Editing an antibody Fv against PTS lactose/cellobiose transporter subunit IIA

The target was PTS lactose/cellobiose transporter subunit IIA, from the Terrabacteria group.

Target sequence: MADQAGSVEELANPPYEAVSFQIISFAGTAKSCYLEAIECAKRGEDPNELIEQGDEAFRAASEAHHQALQMEAQGTLGCGLLLIHAETILISAETIKGLLPTIVELAER

Starting Fv, numbered sequentially along each chain: VH: QVQLVQSGAEVKKPGASVKVSCKAFGYTFTHHNIHWVRQAPGQGLEWVGWINPDEGITNYAQKFQGRVTMTRDTSISTAYMELSRLRSDDTAVYYCARGHYRNLALDIWGQGTMVTVSS VL: DIQMTQSPSSVSASVGDRVTIACRASESIGKFLNWYQQRPGKAPQLLIYAASKLQSGVPSRFSGSGSGTDFTLTINSLQPEDFATYYCQQSYNSAYTFGGGTKLEIK

Modelled complex:
């Protein structure tokens, strides 16, 4: 159908790779911040700065996730194991975020 | 002490390949990405790519796609960057740097490896 | 790619002065902006991460501010050891980019 000749092969990775790396980076960062916030609470230290840092990273991961949804709706995303891996890290971070208030409360004894 | 120690200087001819090593000390190697950044003489910093040492996943700058390969050996906590089809404008100091797992900043840098490409 | 533009490209100042260095991103990067110091012949060193947070061991005379597209590094009470080149760098995109650098010369 469409022939996208020219410099296409000079472009970088498949479209889903770039968005996958964004999700992996930011969701991984958010998860790490949340886990460290829990450790701060266990030591009796204030976890709020780490929670804020995690929330900022989680917002960035969510933006990349929404970009991926738009690409899929347009039929330009594709799917590979890298994207699936990225989405599992996002879900893992989201789960920890959701449990975070309860876990911090329990860690404070 | 947390540090990254790189292999020694290299002199290469155009068309050859170079492989630079980066050995990590004092932290859990698989918990942080390793980035590669180069600096041509008198020039600024240029990002080449990163590798996740746990899974071996890589991301390369578009400029280097097809010429760079990043690998690692987790048993000796060492990352590698190989650049092929060298040309004179690849002459630079090549740094490895650790990406901090929480903020993604490059918080620990290797000492740099000078790679000179000359006819 | 997200382009990072630094200004000025060089600045001369005296010990004790206050110096500001600007960095602009071609699109919003939130607070995912880092600052590095590179002394002559040495590897870069992280000064500031997340736009405004001081890296451990960095003197309090260094500060960073900004979010979105416009960022500033400030050095209060300039010291002789601050003679170096300073780089901003974005970590919002997984493909990192650096500013062109600002060379700080001590009069």
């Amino acid at each position: 159908m469409a022939d996208q000749a020219g410099s296409v092969e000079e472009l970088a990775n498949p479209p889903y790779e770039a968005v996958s790396f964004q999700i992996i980076s930011f969701a991984g960062t958010a998860k790490s911040c949340y886990l460290e916030a829990i450790e701060c609470a266990k030591r009796g230290e204030d976890p709020n700065e780490l929670i804020e840092q995690g929330d900022e990273a989680f917002r960035a991961a969510s933006e990349a996730h929404h970009q991926a949804l738009q690409m899929e709706a347009q039929g330009t995303l594709g799917c590979g194991l890298l994207l699936i891996h990225a989405e599992t890290i996002l879900i893992s971070a989201e789960t920890i975020k959701g449990l975070l208030p309860t876990i911090v409360e329990l860690a404070e004894r | 002490q947390v540090q990254l120690v790189q292999s020694g200087a290299e002199v290469k001819k155009p068309g050859a390949s170079v492989k630079v090593s980066c050995k990590a000390f004092g932290y859990t190697f698989t918990h942080h990405n390793i980035h590669w950044v180069r600096q041509a003489p008198g020039q600024g910093l240029e990002w080449v790519g990163w590798i996740n040492p746990d899974e071996g996943i890589t991301n390369y700058a578009q400029k280097f796609q097809g010429r760079v390969t990043m690998t690692r050996d987790t048993s000796i906590s060492t990352a590698y960057m190989e650049l092929s089809r060298l040309r004179s404008d690849d002459t630079a100091v090549y740094y490895c740097a650790r990406g901090h797992y929480r903020n993604l900043a490059l918080d620990i840098w290797g000492q740099g490896t000078m790679v000179t490409v000359s006819s | 790619d997200i382009q990072m533009t630094q200004s000025p490209s060089s600045v001369s100042a005296s010990v004790g002065d206050r110096v500001t260095i600007a960095c602009r991103a071609s699109e919003s990067i939130g607070k995912f902006l880092n600052w590095y110091q590179q002394r002559p012949g040495k590897a870069p060193q992280l000064l500031i991460y997340a736009a405004s947070k001081l890296q451990s061991g960095v003197p309090s005379r260094f500060s960073g501010s900004g979010s979105g597209t416009d960022f500033t590094l400030t050095i209060n009470s300039l010291q002789p050891e601050d003679f170096a080149t300073y780089y901003c760098q974005q970590s919002y995109n997984s493909a990192y980019t650096f500013g062109g650098g600002t060379k700080l010369e001590i009069k």

Every structure and effect reported here came from a model's predictions, not from measurements.

The first design combined VH E55N and VH L104T. VH Glu55, in CDR-H2, hydrogen-bonded to target His85, while VH Leu104, in CDR-H3, rested against target Phe26. In silico, the pair lowered affinity, and the starting Fv remained the parent. The model could not place the variant reliably, though both shorter side chains may have struggled to reach their partners.

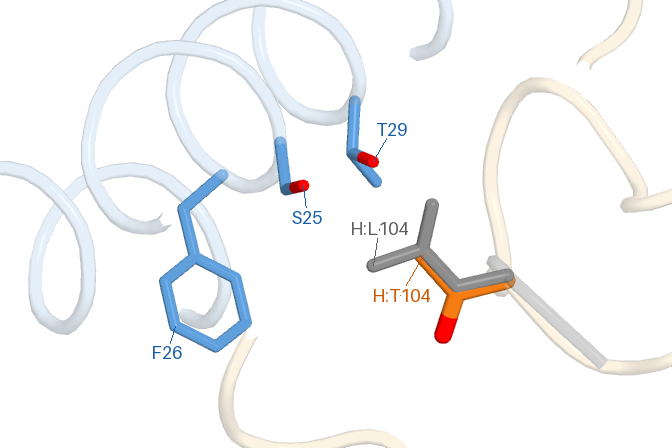
VH L104T overlaid on the parent's pose, with the old side chain gray, the new one orange, and target Ser25, Phe26 and Thr29 blue. Each close-up shows one of several predicted models, with close polar atoms joined by dashes; the discussion ignores those that don't recur across predictions.

VL S91K and VL Y92N both changed CDR-L3. VL Ser91 grazed target Phe26, whereas VL Tyr92 packed against that ring and hydrogen-bonded to target Glu63 and, through the backbone, Gln22. Under these edits, predicted binding was worse. No dependable pose emerged, but removing a ring and crowding a hydrophobic patch with lysine were both plausible costs.

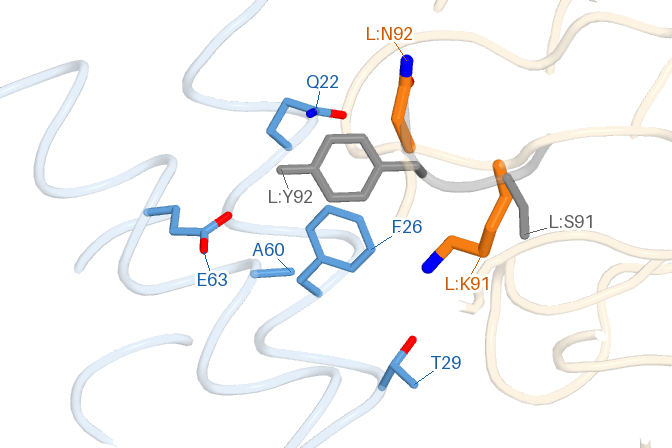
VL S91K and Y92N overlaid on the parent's pose, near target Gln22, Phe26 and Glu63.

Next came VH I57Y with VL G30R. VH Ile57, in CDR-H2, touched target Phe21 and Leu82, and VL Gly30, in CDR-L1, hardly reached target Glu56. Per the model, the edits probably boosted affinity, and this design became the parent. The tyrosine added packing against target His85. The arginine formed salt bridges with target Glu56 and Glu63, which may have outweighed repulsion from nearby target Arg59. Either edit could have supplied the gain.

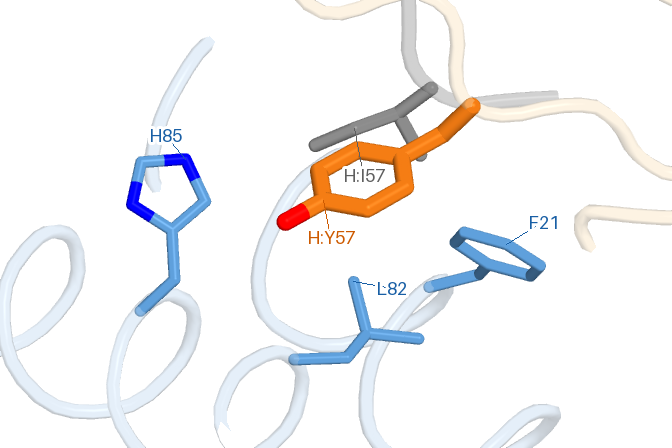
VH I57Y beside target Phe21, Leu82 and His85.

VH G99Q changed a CDR-H3 residue with no lasting target contact, while VL R30G replaced the arginine bridging target Glu56 and Glu63. The variant's predicted affinity decreased sharply. Its placement was uncertain, so the lost salt bridges were only one suspect, since glutamine might also have distorted the loop.

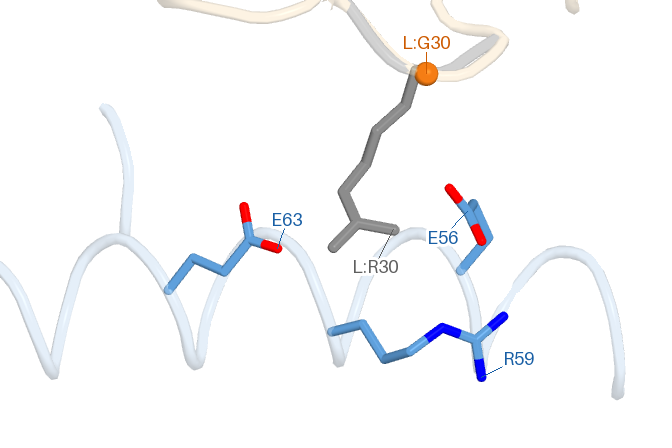
VL R30G overlaid on the parent's pose, near target Glu56, Arg59 and Glu63.

VH R102T was paired with VL F32L. VH Arg102, in CDR-H3, lay against target Cys33 and Glu36, and VL Phe32, in CDR-L1, against target Phe26, Glu56 and Ala60. Compared with the parent, this binder showed a large loss of computed affinity. The model found no convincing arrangement, perhaps because the smaller side chains covered the target's helices poorly.

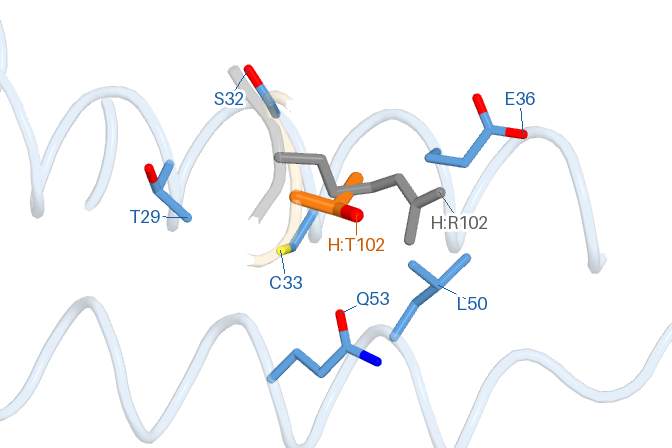
VH R102T with target Ser32, Cys33 and Glu36.

Another design carried VH Y101R and VL S94A. VH Tyr101, in CDR-H3, touched target Ser32 and made a backbone hydrogen bond to Thr29. VL Ser94, in CDR-L3, touched target Phe21 and bonded to Gln22 through both backbone and side chain. In silico, affinity rose, and both edits were carried forward. The arginine added a hydrogen bond to target Ser32, while the alanine gave up only the side-chain bond. The new bond, or a less polar neighbor for target Phe21, may have helped.

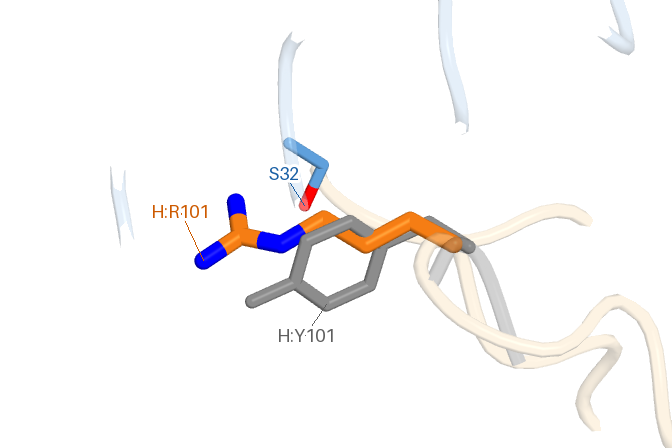
VH Y101R beside target Ser32.

VH Y57D and VH R102T followed. VH Tyr57 covered target Phe21, Leu82 and His85, and VH Arg102 now met target Ser32, Cys33 and Glu36, with a backbone hydrogen bond to Gln53. With these edits, modelled binding was worse. The aspartate made no stable contact, probably being ill suited to a hydrophobic patch. The threonine touched target Ser32, Cys33 and Leu50 but lacked the Gln53 bond, and VH Arg101 lost its bond to target Thr29.

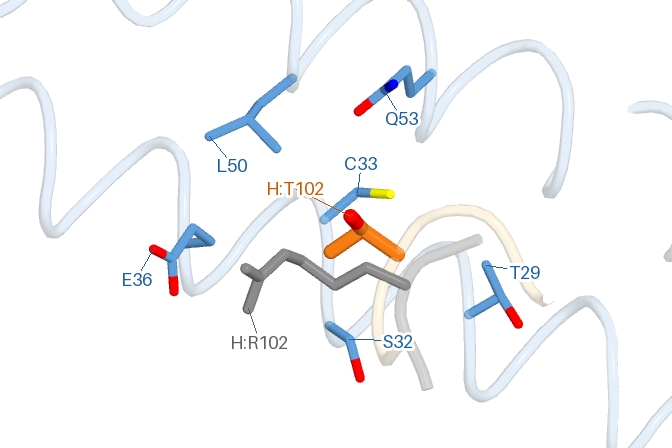
VH R102T with target Ser32, Cys33, Leu50 and Gln53.

VH E55T replaced the partner of target His85, and VL F32Y added a hydroxyl to the ring touching target Phe26, Glu56 and Ala60. According to the model, this probably lowered affinity. The threonine only brushed target His85, and the tyrosine retained only target Phe26. Small packing gains elsewhere apparently did not compensate.

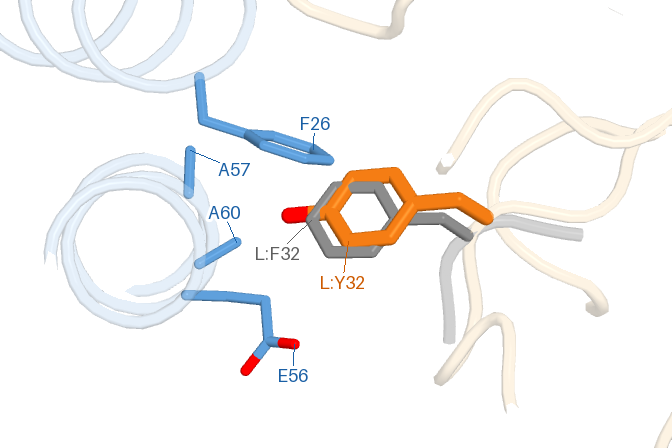
VL F32Y among target Phe26, Glu56, Ala57 and Ala60.

VH E55P and VL R30Y exchanged the glutamate bonded to target His85 and the arginine paired with target Glu56 and Glu63. This variant's computed affinity decreased. Proline made no consistent contact, and tyrosine offered just a hydrogen bond to target Glu63, likely a poor substitute for charge pairing. VL Phe32 also lost contact with target Glu56.

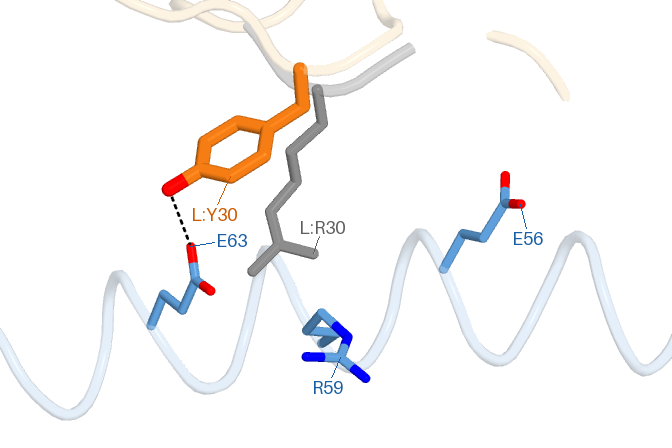
VL R30Y beside target Glu56, Arg59 and Glu63.

VH L104F and VL Y92N altered two residues that leaned on target Phe26. Relative to the parent, the design showed a large predicted loss of affinity. There was no trustworthy pose to explain it. Both designs containing VL Y92N had now fallen behind, suggesting that the tyrosine mattered, although neither isolated it.

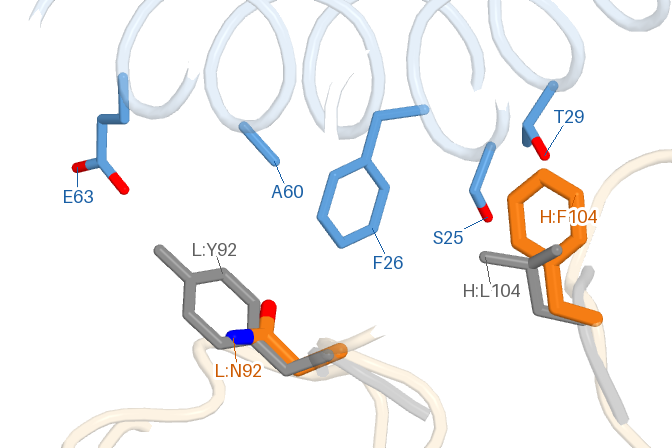
VH L104F and VL Y92N overlaid on the parent's pose, near target Phe26, Thr29 and Glu63.

VH R101E and VH R102H replaced adjacent arginines, both touching target Ser32, with backbone bonds to target Thr29 and Gln53 respectively. In silico, affinity hardly changed, and the parent was kept. Those backbone bonds disappeared, but both new residues hydrogen-bonded to target Ser32, and the histidine kept the old packing while adding target Leu50. Positive charge seemed dispensable here.

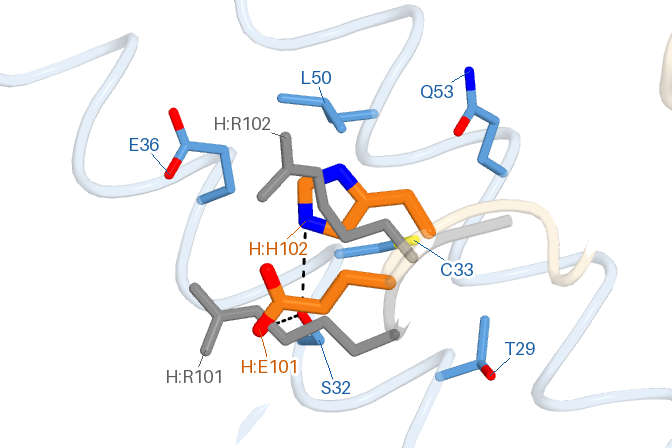
VH R101E and R102H with target Ser32, Cys33, Glu36 and Leu50.

VH R101L came with VL K53R. VH Arg101 bonded to target Thr29 and Ser32, and VL Lys53, in CDR-L2, formed a salt bridge with target Glu49. Under this pair, predicted binding was essentially unaffected, so the parent stayed. The leucine made only glancing contact, while VL Arg53 kept the bridge and packed against target Glu49 and Gln53. Gains and losses may have cancelled.

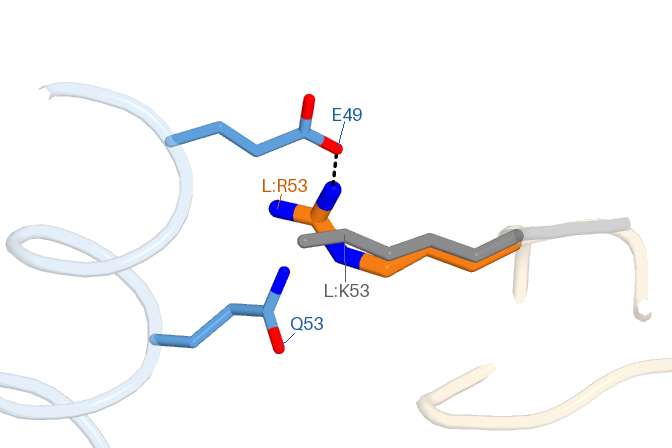
VL K53R beside target Glu49 and Gln53.

The next edits were VH R102K and VL A94G. VH Arg102 lay along target Ser32, Cys33 and Glu36, and VL Ala94 engaged target Phe21 and Gln22. Per the model, affinity probably fell a long way. Lysine preserved most of the arginine's contacts, but glycine held neither of the alanine's. That pointed tentatively to the missing methyl group and a looser CDR-L3 backbone.

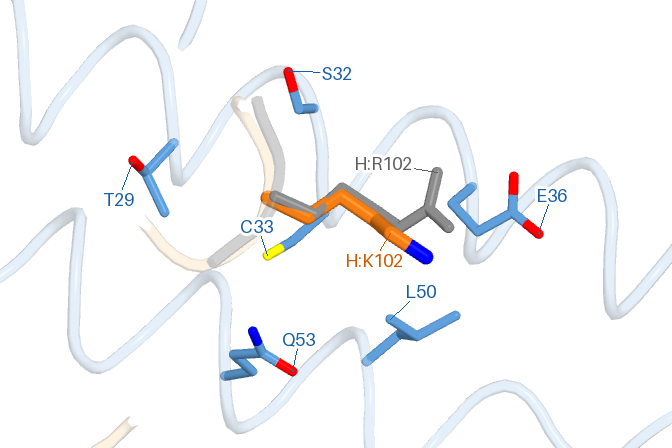
VH R102K with target Ser32, Cys33, Glu36 and Gln53.

VH R102W and VL A94L put bulkier residues at the same sites, facing target Cys33 and Phe21 respectively. The variant's modelled affinity decreased steeply. Crowding was a possible cause, but the pose was too uncertain to show where.

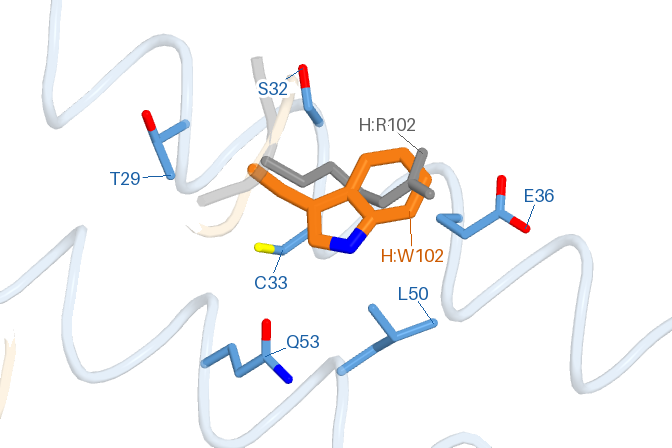
VH R102W with target Ser32, Cys33, Glu36 and Leu50.

VH Y57I was combined with VH R101Q. VH Tyr57 contacted target Phe21, Leu82 and His85, while VH Arg101 bonded to target Thr29 and Ser32. Compared with the parent, this design gained predicted affinity and took its place. The isoleucine only skimmed its patch. The glutamine kept the backbone bond to target Thr29, packed against Gly28 and Ser32, and hydrogen-bonded to the Gly28 backbone. Glycine leaves a helix's backbone accessible, so the amide's fit there was a plausible explanation, though it was not tested alone.

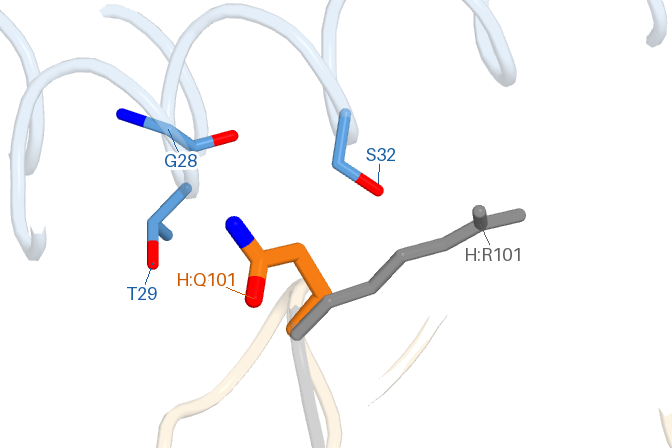
VH R101Q beside target Gly28, Thr29 and Ser32.

VL F32S and VL S91R changed the ring spanning target Phe26, Glu56 and Ala60 and the serine at the edge of target Phe26. In silico, they lowered affinity greatly. The model settled on no clear pose, and trading aromatic packing for polar and charged groups may have been responsible.

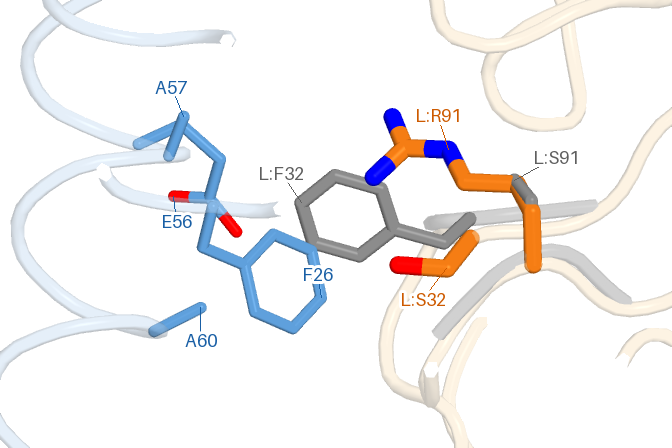
VL F32S and S91R overlaid on the parent's pose, near target Phe26, Glu56 and Ala60.

VH N59D and VL F32D replaced a CDR-H2 asparagine resting on target Phe21 and the same ring beside target Phe26. With these aspartates, predicted binding was far worse. Their contacts could not be assigned, but negative charge would probably be unwelcome beside the target's phenylalanines and Glu56.

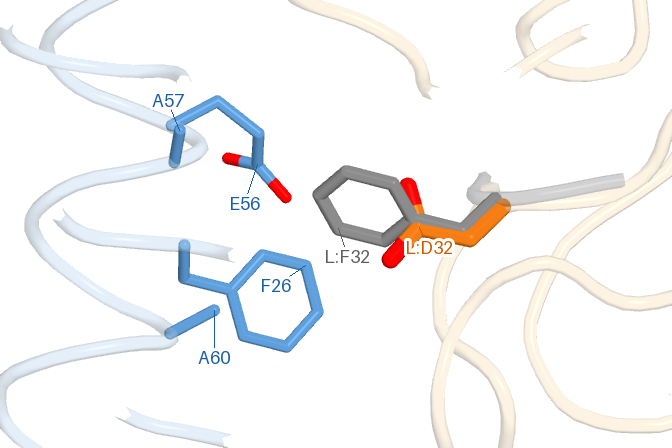
VL F32D overlaid on the parent's pose, near target Phe26, Glu56 and Ala60.

The best design overall was the one produced by VH Y57I and VH R101Q. It differed from the start by VH Y101Q, VL G30R and VL S94A, and its predicted binding was far better.

Final sequence: VH: QVQLVQSGAEVKKPGASVKVSCKAFGYTFTHHNIHWVRQAPGQGLEWVGWINPDEGITNYAQKFQGRVTMTRDTSISTAYMELSRLRSDDTAVYYCARGHQRNLALDIWGQGTMVTVSS VL: DIQMTQSPSSVSASVGDRVTIACRASESIRKFLNWYQQRPGKAPQLLIYAASKLQSGVPSRFSGSGSGTDFTLTINSLQPEDFATYYCQQSYNAAYTFGGGTKLEIK

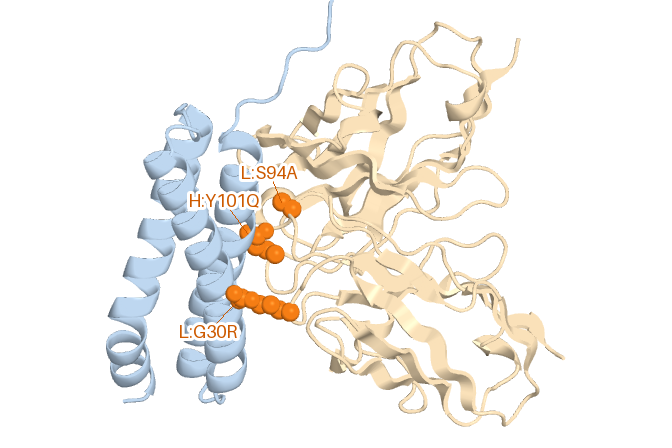
The final complex, with the target pale blue, the binder pale orange, and side chains that differ from the start as orange spheres.

Because edits came in pairs, lessons about single positions remained inferences. The predictions favored covering two target phenylalanines: Phe26 with VH Leu104, VL Phe32 and VL Tyr92, and Phe21 with VH Trp50, VH Asn59 and a small VL Ala94. Around that core, they favored VL Arg30 facing target Glu56 and Glu63, a basic residue at VL 53 facing target Glu49, and VH Glu55 reaching target His85. Along the target helix from Gly28 to Glu36, glutamine suited the fairly tolerant VH 101, and arginine or histidine suited VH 102. VH 57 accepted isoleucine or tyrosine.

The predictions disfavored designs that replaced VL Phe32 or VL Tyr92, shortened VH Glu55, or removed the charge at VL 30. They also argued against glycine or extra bulk at VL 94, and against new charges beside the target's two phenylalanines.